Side-chain changes in a minibinder against an Acetobacteraceae phosphotransferase

The target was a phosphotransferase from Acetobacteraceae.

Target sequence: MLDRAAILEKIPHKGQSCLLDVCSSWTDDTLTALTRVHLIPDNPLRHDGRLGVLVGAEMAMQAAALHGAVTGALNATTIGYLASLRDLEPRCDRLDRAAYGTLTISVRREQKDSAGMVYSFTVCSQLEEPLLTGRGIVMFRAMPPLGALAV

Starting binder sequence: MKRVRFTIDGDEVEVEEDNGVISIDSENFQINVLLLEIAVDLFEDGEIKESDFSEISSLSYEVLN

A model of the two together, with the target as the first chain:
Amino acid sequence: MLDRAAILEKIPHKGQSCLLDVCSSWTDDTLTALTRVHLIPDNPLRHDGRLGVLVGAEMAMQAAALHGAVTGALNATTIGYLASLRDLEPRCDRLDRAAYGTLTISVRREQKDSAGMVYSFTVCSQLEEPLLTGRGIVMFRAMPPLGALAV
Amino acid sequence: MKRVRFTIDGDEVEVEEDNGVISIDSENFQINVLLLEIAVDLFEDGEIKESDFSEISSLSYEVLN
Repeated sequence: MLDRAAILEKIPHKGQSCLLDVCSSWTDDTLTALTRVHLIPDNPLRHDGRLGVLVGAEMAMQAAALHGAVTGALNATTIGYLASLRDLEPRCDRLDRAAYGTLTISVRREQKDSAGMVYSFTVCSQLEEPLLTGRGIVMFRAMPPLGALAV
Repeated sequence: MKRVRFTIDGDEVEVEEDNGVISIDSENFQINVLLLEIAVDLFEDGEIKESDFSEISSLSYEVLN
């Protein structure tokens, strides 16, 4: 279990850009996170007074980044970027409904090779209703070693 | 099926929607939440709103098929 402070140490998203409150569990190929940030009135991702359902894809890909970090697939010399979202299936139009309660963000790493990783994901309400499902493709990008740049 | 190609700061991103299923593929642009909001507007309203991309310094798009 990782609290928000531990999550902030492991992923690049800082402050209100971090959309996860708690990581409740992970395995070699899965991670589950919880969040209530969709209910915060001044969430910076609100647009036209609502938090759109596809913001759930960003929540899920932050959970995937966290899974990559805790399993060692992502680190200071191997970074990833989100290159593709596939099979996004919205089941609602917005996330900012009080009736949804605490959201559960579930990710599973379906594939990993030298070029990147594929994660499937589901965002659910507190009542286990699916709100968004999909897949994300993360491509790896090499960073130069610090000593090589002499900066 | 709706398909749109965006050019954002010289990089291409394609967004598709088919029967409620959405896909987004990029060449070199990291997909982010702003692009997701643009995709929602395209598929809900049939057009892209200026407010969706006011923070993107260079944006053009082409509707495909």

All structures and binding outcomes described here were predicted by computation, and none was measured.

The first variant was I24L/V33A/L36D. Ile24, in the binder's third strand, hydrogen-bonded through its backbone to the target's Ser84 and Leu85 and packed against Leu85. In the binder's first helix, Val33 touched the target's Val55, and Leu36 its Leu54. Relative to the starting design, predicted affinity was greatly lowered. No reliable binding pose emerged, perhaps because the changes shrank one nonpolar contact and put a charge into another.

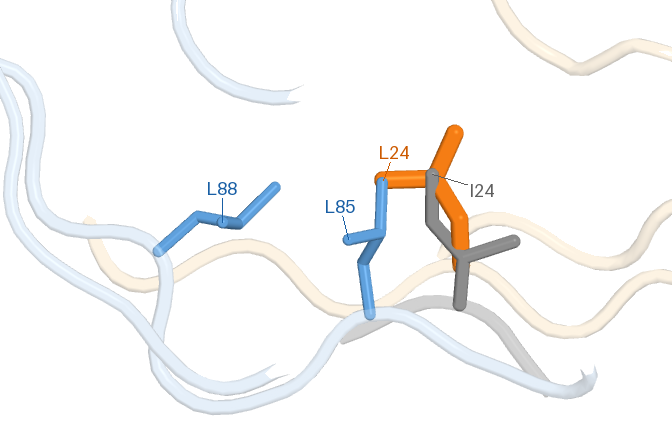
I24L beside target Leu85 and Leu88, with the old side chain gray, the new one orange and target residues blue. These views use one predicted model apiece and draw its polar contacts as dashes; the text counts only contacts that most of the models share.

S23K/D25I altered the same strand, where binder Ser23 lay against the target's Arg86, and Asp25 formed a salt bridge with that arginine and a hydrogen bond to its neighbor Ser84. Carrying these changes, the modelled complex appeared far less stable than the running best, still the starting design. Its arrangement was uncertain. Removing the arginine's acidic partner while adding a positive charge nearby probably hurt.

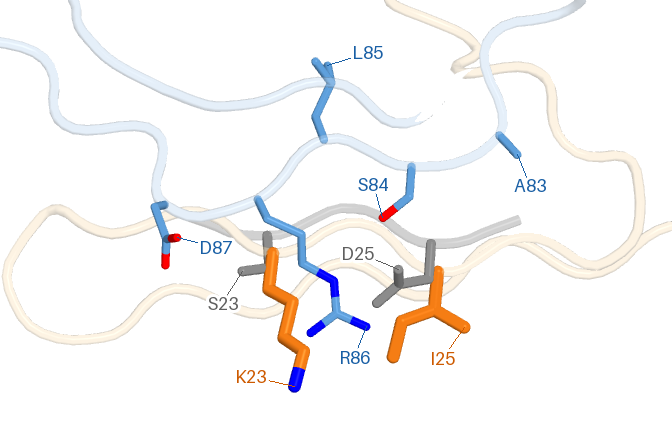
S23K/D25I overlaid on the earlier pose, near target Ser84 and Arg86.

S23R/E37M replaced Ser23 again, along with Glu37, a first-helix residue that grazed the target's His47, Gly52 and Val55. Under these changes, predicted binding was much worse. The model found no convincing placement. Repulsion between the new arginine and the target's Arg86 was plausible, though the methionine may have contributed.

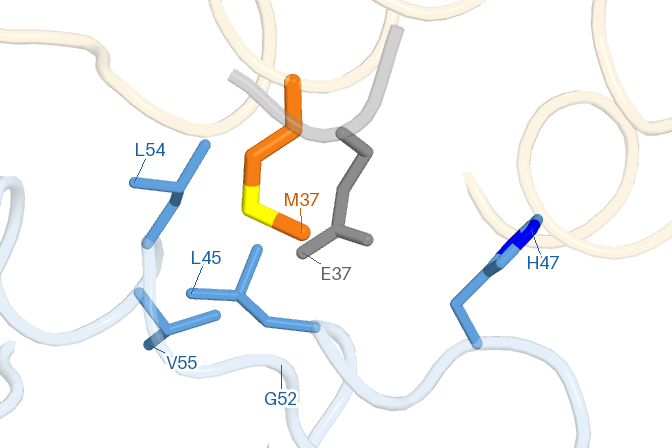
E37M near target His47, Gly52 and Val55.

Next came I31M/L36F. Ile31, in the loop after the binder's third strand, made a backbone hydrogen bond with the target's Leu82 and packed along Leu82 through Leu85; Leu36 touched the target's Leu54. Relative to the running best, computed affinity was lowered. Phe36 kept its contact, while Met31 touched the target's Glu58, Leu82 and Leu85 but lost the backbone bond. A long, flexible side chain may have seated the loop less well than a branched one.

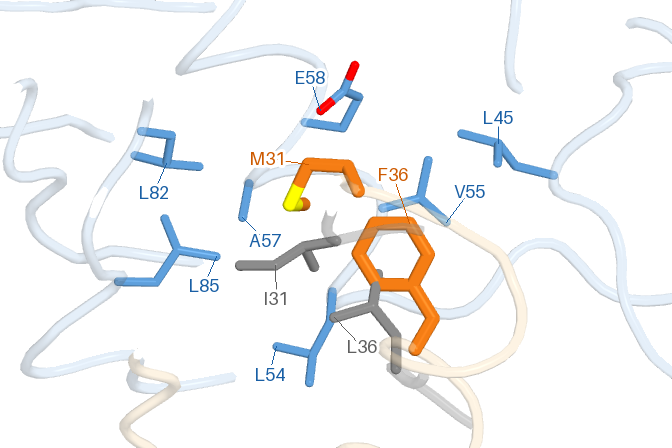
I31M/L36F near target Leu54, Glu58, Leu82 and Leu85, with the old binder overlaid on the new pose.

I24P stood alone, at the binder residue whose backbone bonded to the target's Ser84 and Leu85. Carrying it, the predicted complex appeared far less stable than the running best, and no dependable pose remained. Proline has no amide hydrogen to donate and distorts strands, so it probably broke the pairing between the two backbones.

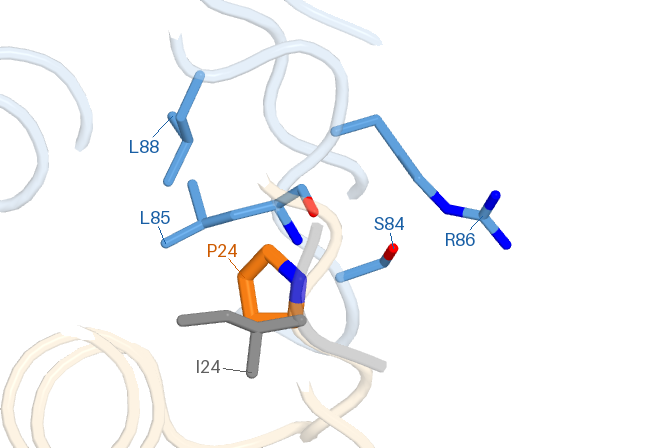
I24P overlaid on the earlier pose, beside target Ser84 and Leu85.

G20S/Q30E/I31M involved binder loops. Gly20 brushed the target's Leu88, Glu89 and Pro90, Gln30 rested on its Tyr81, and Ile31 bonded to its Leu82. Under these changes, modelled binding was much worse, with no settled pose. Met31 had already appeared in a milder loss, so the other changes may have added to the damage, perhaps by restricting a turn that needed glycine.

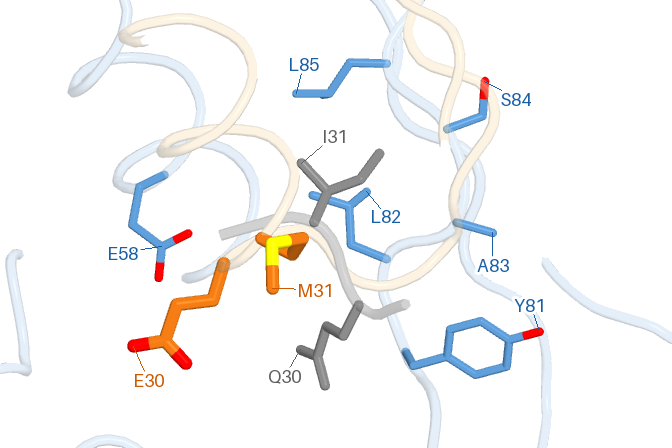
Q30E/I31M overlaid on the earlier pose, near target Tyr81 through Leu85.

S23D/Q30D/V40D put aspartates where the binder touched the target's Arg86 and Tyr81 and, from the first helix, skimmed its Leu54. Relative to the running best, expected affinity fell steeply. The binder could not be placed with confidence. An acid might have suited Arg86, but burying charges against tyrosine and leucine would likely have been costly.

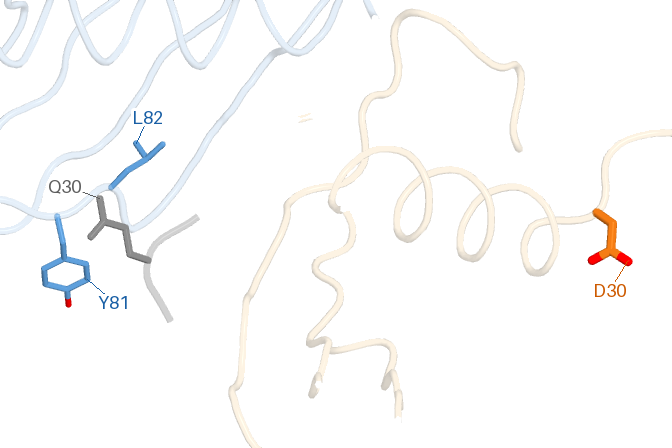
Q30D overlaid on the earlier pose, near target Tyr81 and Leu82.

F53Y added a hydroxyl to a residue of the binder's second helix that had no consistent target contact. Carrying it, the modelled complex appeared more stable, and this variant became the running best. Tyr53 packed against the target's His47, and binder Gln30 gained packing and a hydrogen bond with the target's Leu82, although binder Asp52 now lay near the like-charged target Asp48. A more polar ring may have suited this histidine-bearing loop.

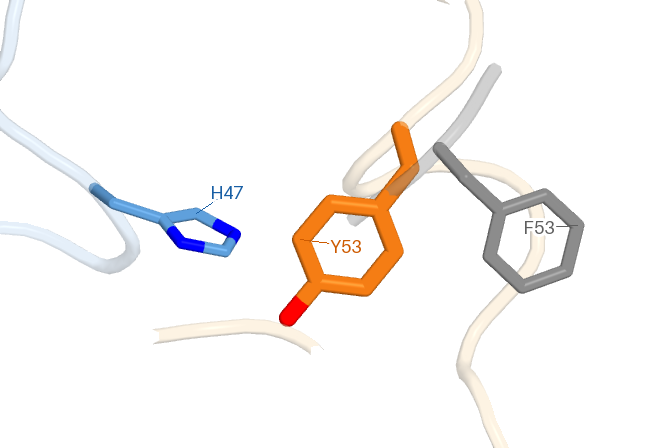
F53Y beside target His47.

G20T/I22L/V33A was built on that design. Binder Gly20 lay at the fringe of the target's Leu88 through Pro90. Ile22, in the third strand, packed against the target's Leu54 and Leu88 and paired with the Leu88 backbone, while Val33 touched the target's Glu58. Under these changes, predicted binding was much worse, and no credible pose was found. Loss of the glycine and shortening of Val33 had each featured in an earlier large loss, leaving both suspect.

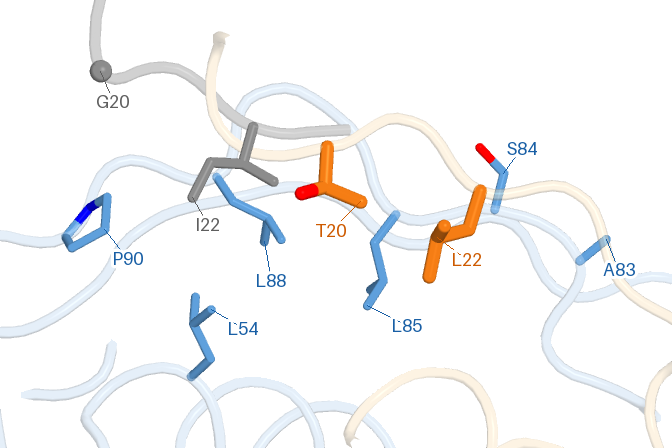
G20T/I22L overlaid on the earlier pose, near target Leu54, Leu88 and Pro90.

In D25N/Q30R/V33Y, the replaced binder residues had contacted, respectively, the target's Ser84 and Arg86, its Tyr81 and Leu82, and its Glu58. Relative to the running best, computed affinity was sharply lowered. Asn25 kept hydrogen bonds but could not form the salt bridge, and Arg30 only grazed the target's Leu82. Tyr33 reached the target's Leu45 and Val55, and binder Glu37 paired with target Arg50, but Ile31 lost its backbone bond and Tyr53 its packing. The new contacts apparently could not repay these losses.

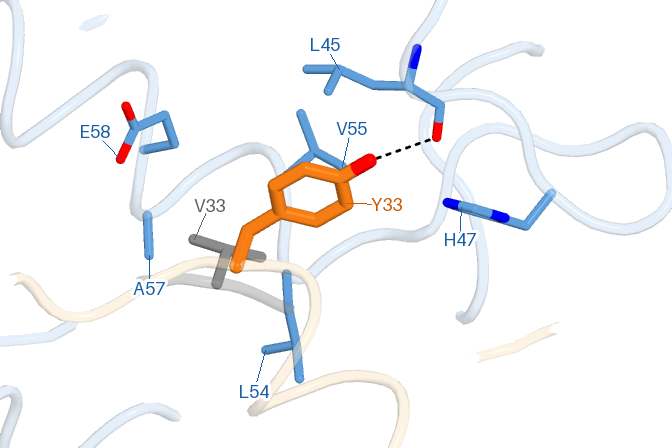
V33Y among target Leu45, Val55 and Glu58.

I22R/D41N/Y53F replaced the binder's Ile22, which lay against target Leu54 and Leu88, together with Asp41 of the first helix and Tyr53, which respectively brushed and packed against target His47. Carrying these changes, the predicted complex appeared far less stable than the running best. Its geometry was unresolved. An arginine among leucines was the likeliest cause, since Phe53 had been compatible with the starting pose.

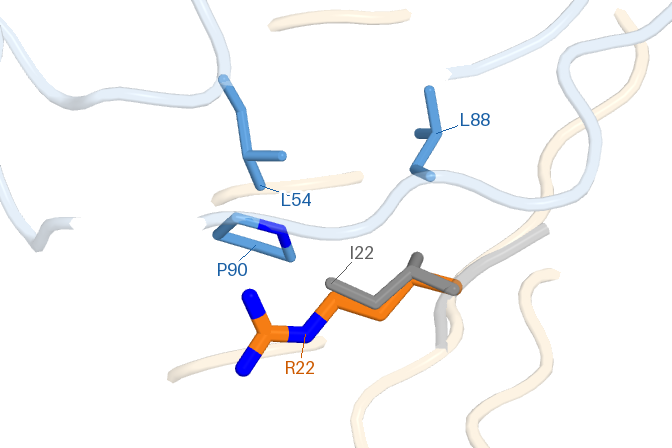
I22R overlaid on the earlier pose, near target Leu54, Leu88 and Pro90.

S26F/Q30L/E37F changed binder Ser26, which hydrogen-bonded to the backbone of target Ala83 from the end of the third strand; Gln30, which engaged target Tyr81 and Leu82; and Glu37, which lightly touched target His47 and Val55. Under these changes, modelled binding was worse. The pose shifted. Phe26 packed along the target's Leu82 through Leu85 and Phe37 against its Ala57, Glu58 and Leu85, but Leu30 lost contact, as did the hydrogen bonds to target Ser84. The bulky rings probably gained their packing by displacing the strand.

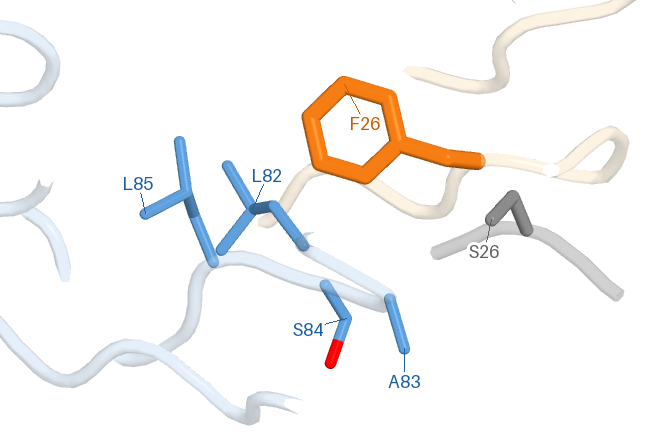
S26F beside target Leu82 through Leu85.

I24M/S26V altered binder strand residues that held the target's Ser84 and Leu85, and its Ala83. Relative to the running best, predicted affinity was greatly lowered. Both kept their backbone pairing, but Met24 no longer packed on Leu85 or bonded to Ser84, Val26 lacked serine's hydroxyl, and binder Gln30 lost its contacts. Backbone pairing was apparently insufficient without well-fitted side chains.

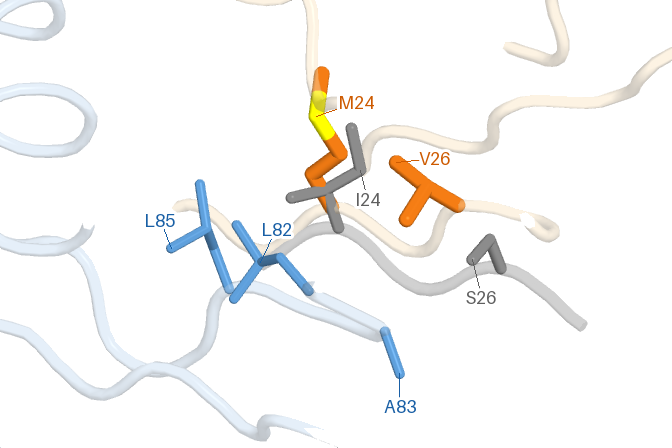
I24M/S26V near target Leu82, Ala83 and Leu85.

D25E/F29M changed the binder's acidic partner for target Ser84 and Arg86, and a loop phenylalanine that skimmed target Tyr81 and Leu82. Carrying these changes, the modelled complex appeared about as stable as the running best, which was retained. Glu25 preserved the salt bridge and packed against Ser84 instead of bonding to it, Met29 stayed peripheral, and Tyr53 left the target's His47. Charge seemed to matter more than length at position 25.

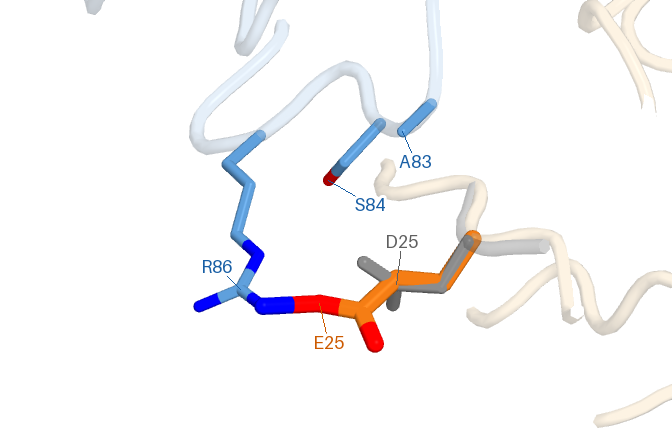
D25E beside target Ser84 and Arg86.

I31V/V40L shortened binder Ile31, which bonded to target Leu82 and packed along Leu82 through Ser84, and lengthened Val40, which scarcely reached target Leu54. Under these changes, predicted binding was better, and both were carried forward. Val31 kept the same contacts, while Leu40 now packed against Leu54. Fuller coverage of that leucine was a plausible reason, though neither change was tested alone.

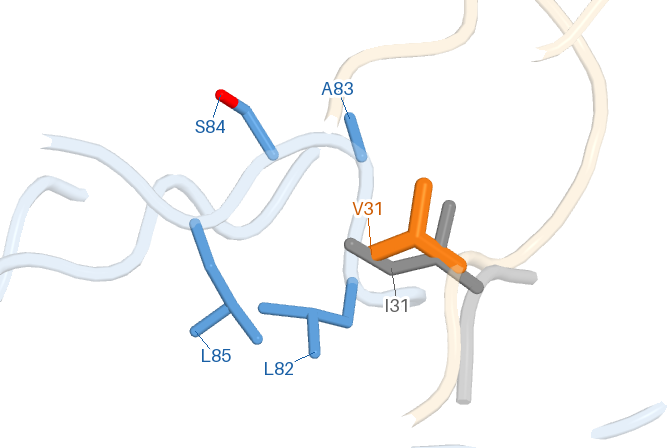
I31V beside target Leu82 through Leu85.

S23G/D41S/D52E replaced binder Ser23, against target Arg86; Asp41, now without a steady contact; and Asp52 of the second helix, which touched target His47 near Asp48. Relative to the running best, computed affinity was lowered. Gly23 only brushed the target, Ser41 and Glu52 made no lasting contact, and Tyr53 lost its hold on His47. Glycine may also have loosened the strand.

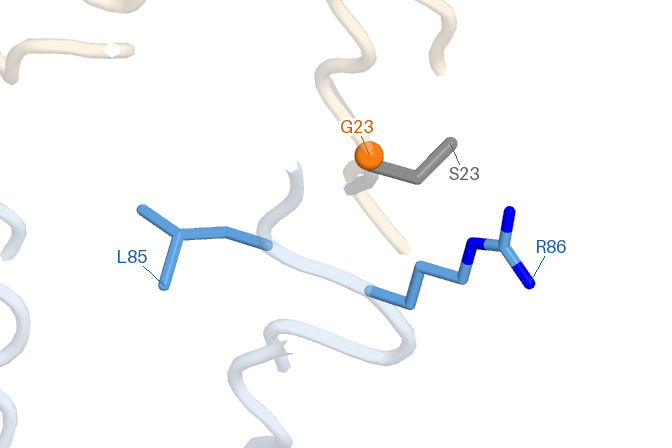
S23G near target Leu85 and Arg86.

L36R/D52R placed arginines where binder Leu36 packed against target Leu54 and Leu88, and where Asp52 lay by target His47 and Asp48. Carrying them, the predicted complex appeared far less stable than the running best. No trustworthy pose resulted. As with the earlier aspartate, a charge at position 36 probably disrupted the leucine cluster, masking any attraction to Asp48.

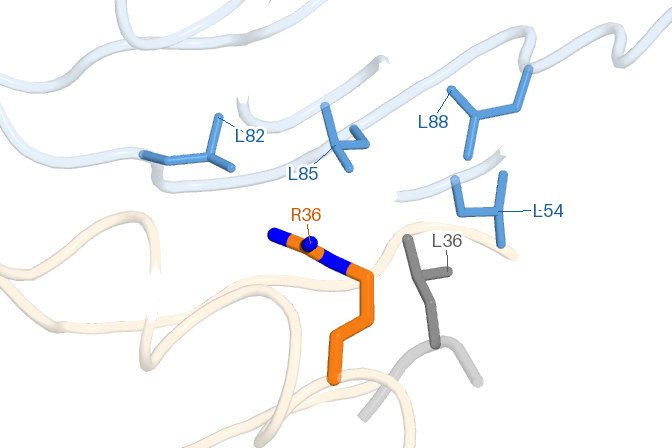
L36R among target Leu54, Leu82, Leu85 and Leu88.

F29R/S51E/E55R changed binder Phe29, at the margin of target Tyr81 and Leu82, and two second-helix residues without steady target contacts. Under these changes, modelled binding was better, and all three entered the running best. Arg55 hydrogen-bonded to the target's His47, which Tyr53 no longer packed against. Arg29 remained peripheral, and Glu51 sat near the like-charged target Asp48. The new hydrogen bond may have helped, but credit could not be divided.

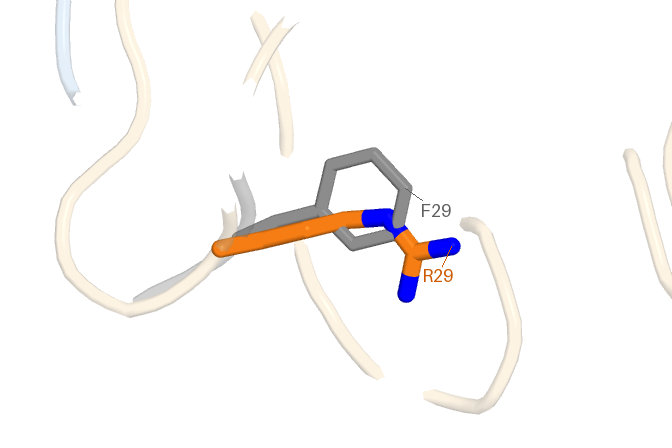
F29R, with no target residue close enough to be drawn.

I22L/Q30W replaced binder Ile22, packed against target Leu54, Leu88 and Pro90, and Gln30, resting on target Tyr81. Relative to the running best, expected affinity was lowered. Leu22 gained a backbone bond to the target's Asp87 but lost Pro90, and Trp30 reached nothing beyond Tyr81. Isoleucine's strand-favoring shape may have fitted better.

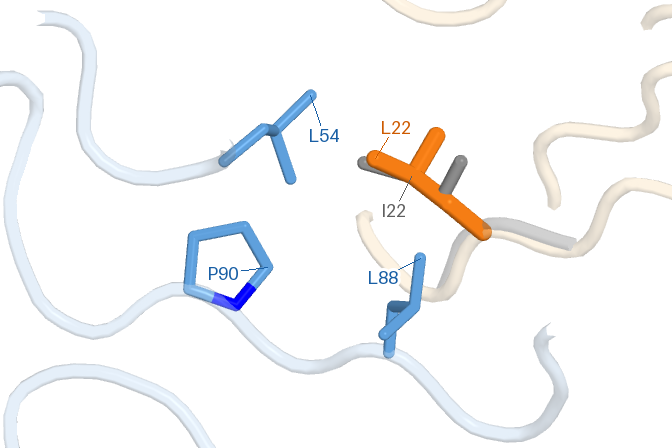
I22L beside target Leu54, Leu88 and Pro90.

The best design overall was therefore F29R/I31V/V40L/S51E/F53Y/E55R. It was predicted to bind far better than the starting design, with a confidently modelled interface.

Final binder sequence: MKRVRFTIDGDEVEVEEDNGVISIDSENRQVNVLLLEIALDLFEDGEIKEEDYSRISSLSYEVLN

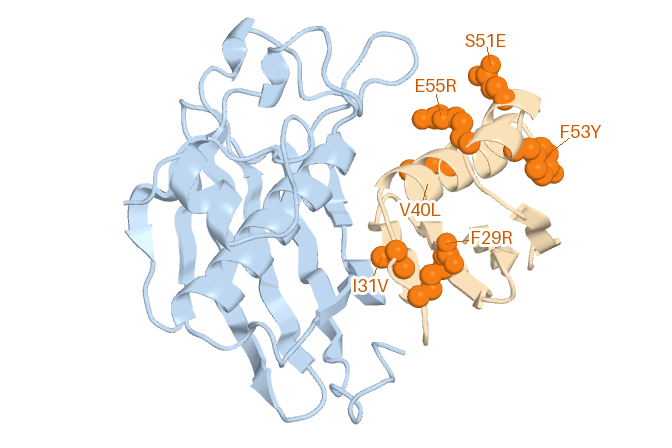
The final complex, with the target pale blue, the binder pale orange and side chains that differ from the start as orange spheres.

The predictions favored a binder that laid a strand along the target's Ala83 through Leu88, pairing backbones at binder positions 22, 24 and 26 and, in the following loop, bonding position 31 to target Leu82. They preferred isoleucine at 22 and 24, serine at 23 and 26, and an acid at 25 for the target's Arg86. Glutamine at 30 suited the target's Tyr81, with a compact branched residue at 31. From the first helix, Val33 and Leu36 supplied nonpolar packing around the target's Leu54, and leucine was favored at 40, although its contact did not persist in the final model. Tyrosine at 53 and arginine at 55 accompanied gains near the target's His47.

The predictions disfavored proline in the pairing strand and, with less certainty because those changes came in groups, charges facing the target's leucines, positive residues beside its Arg86, bulky rings at binder positions 26 and 37, and replacement of binder Gly20. The gains came from preserving the central strand and adjusting the residues around it.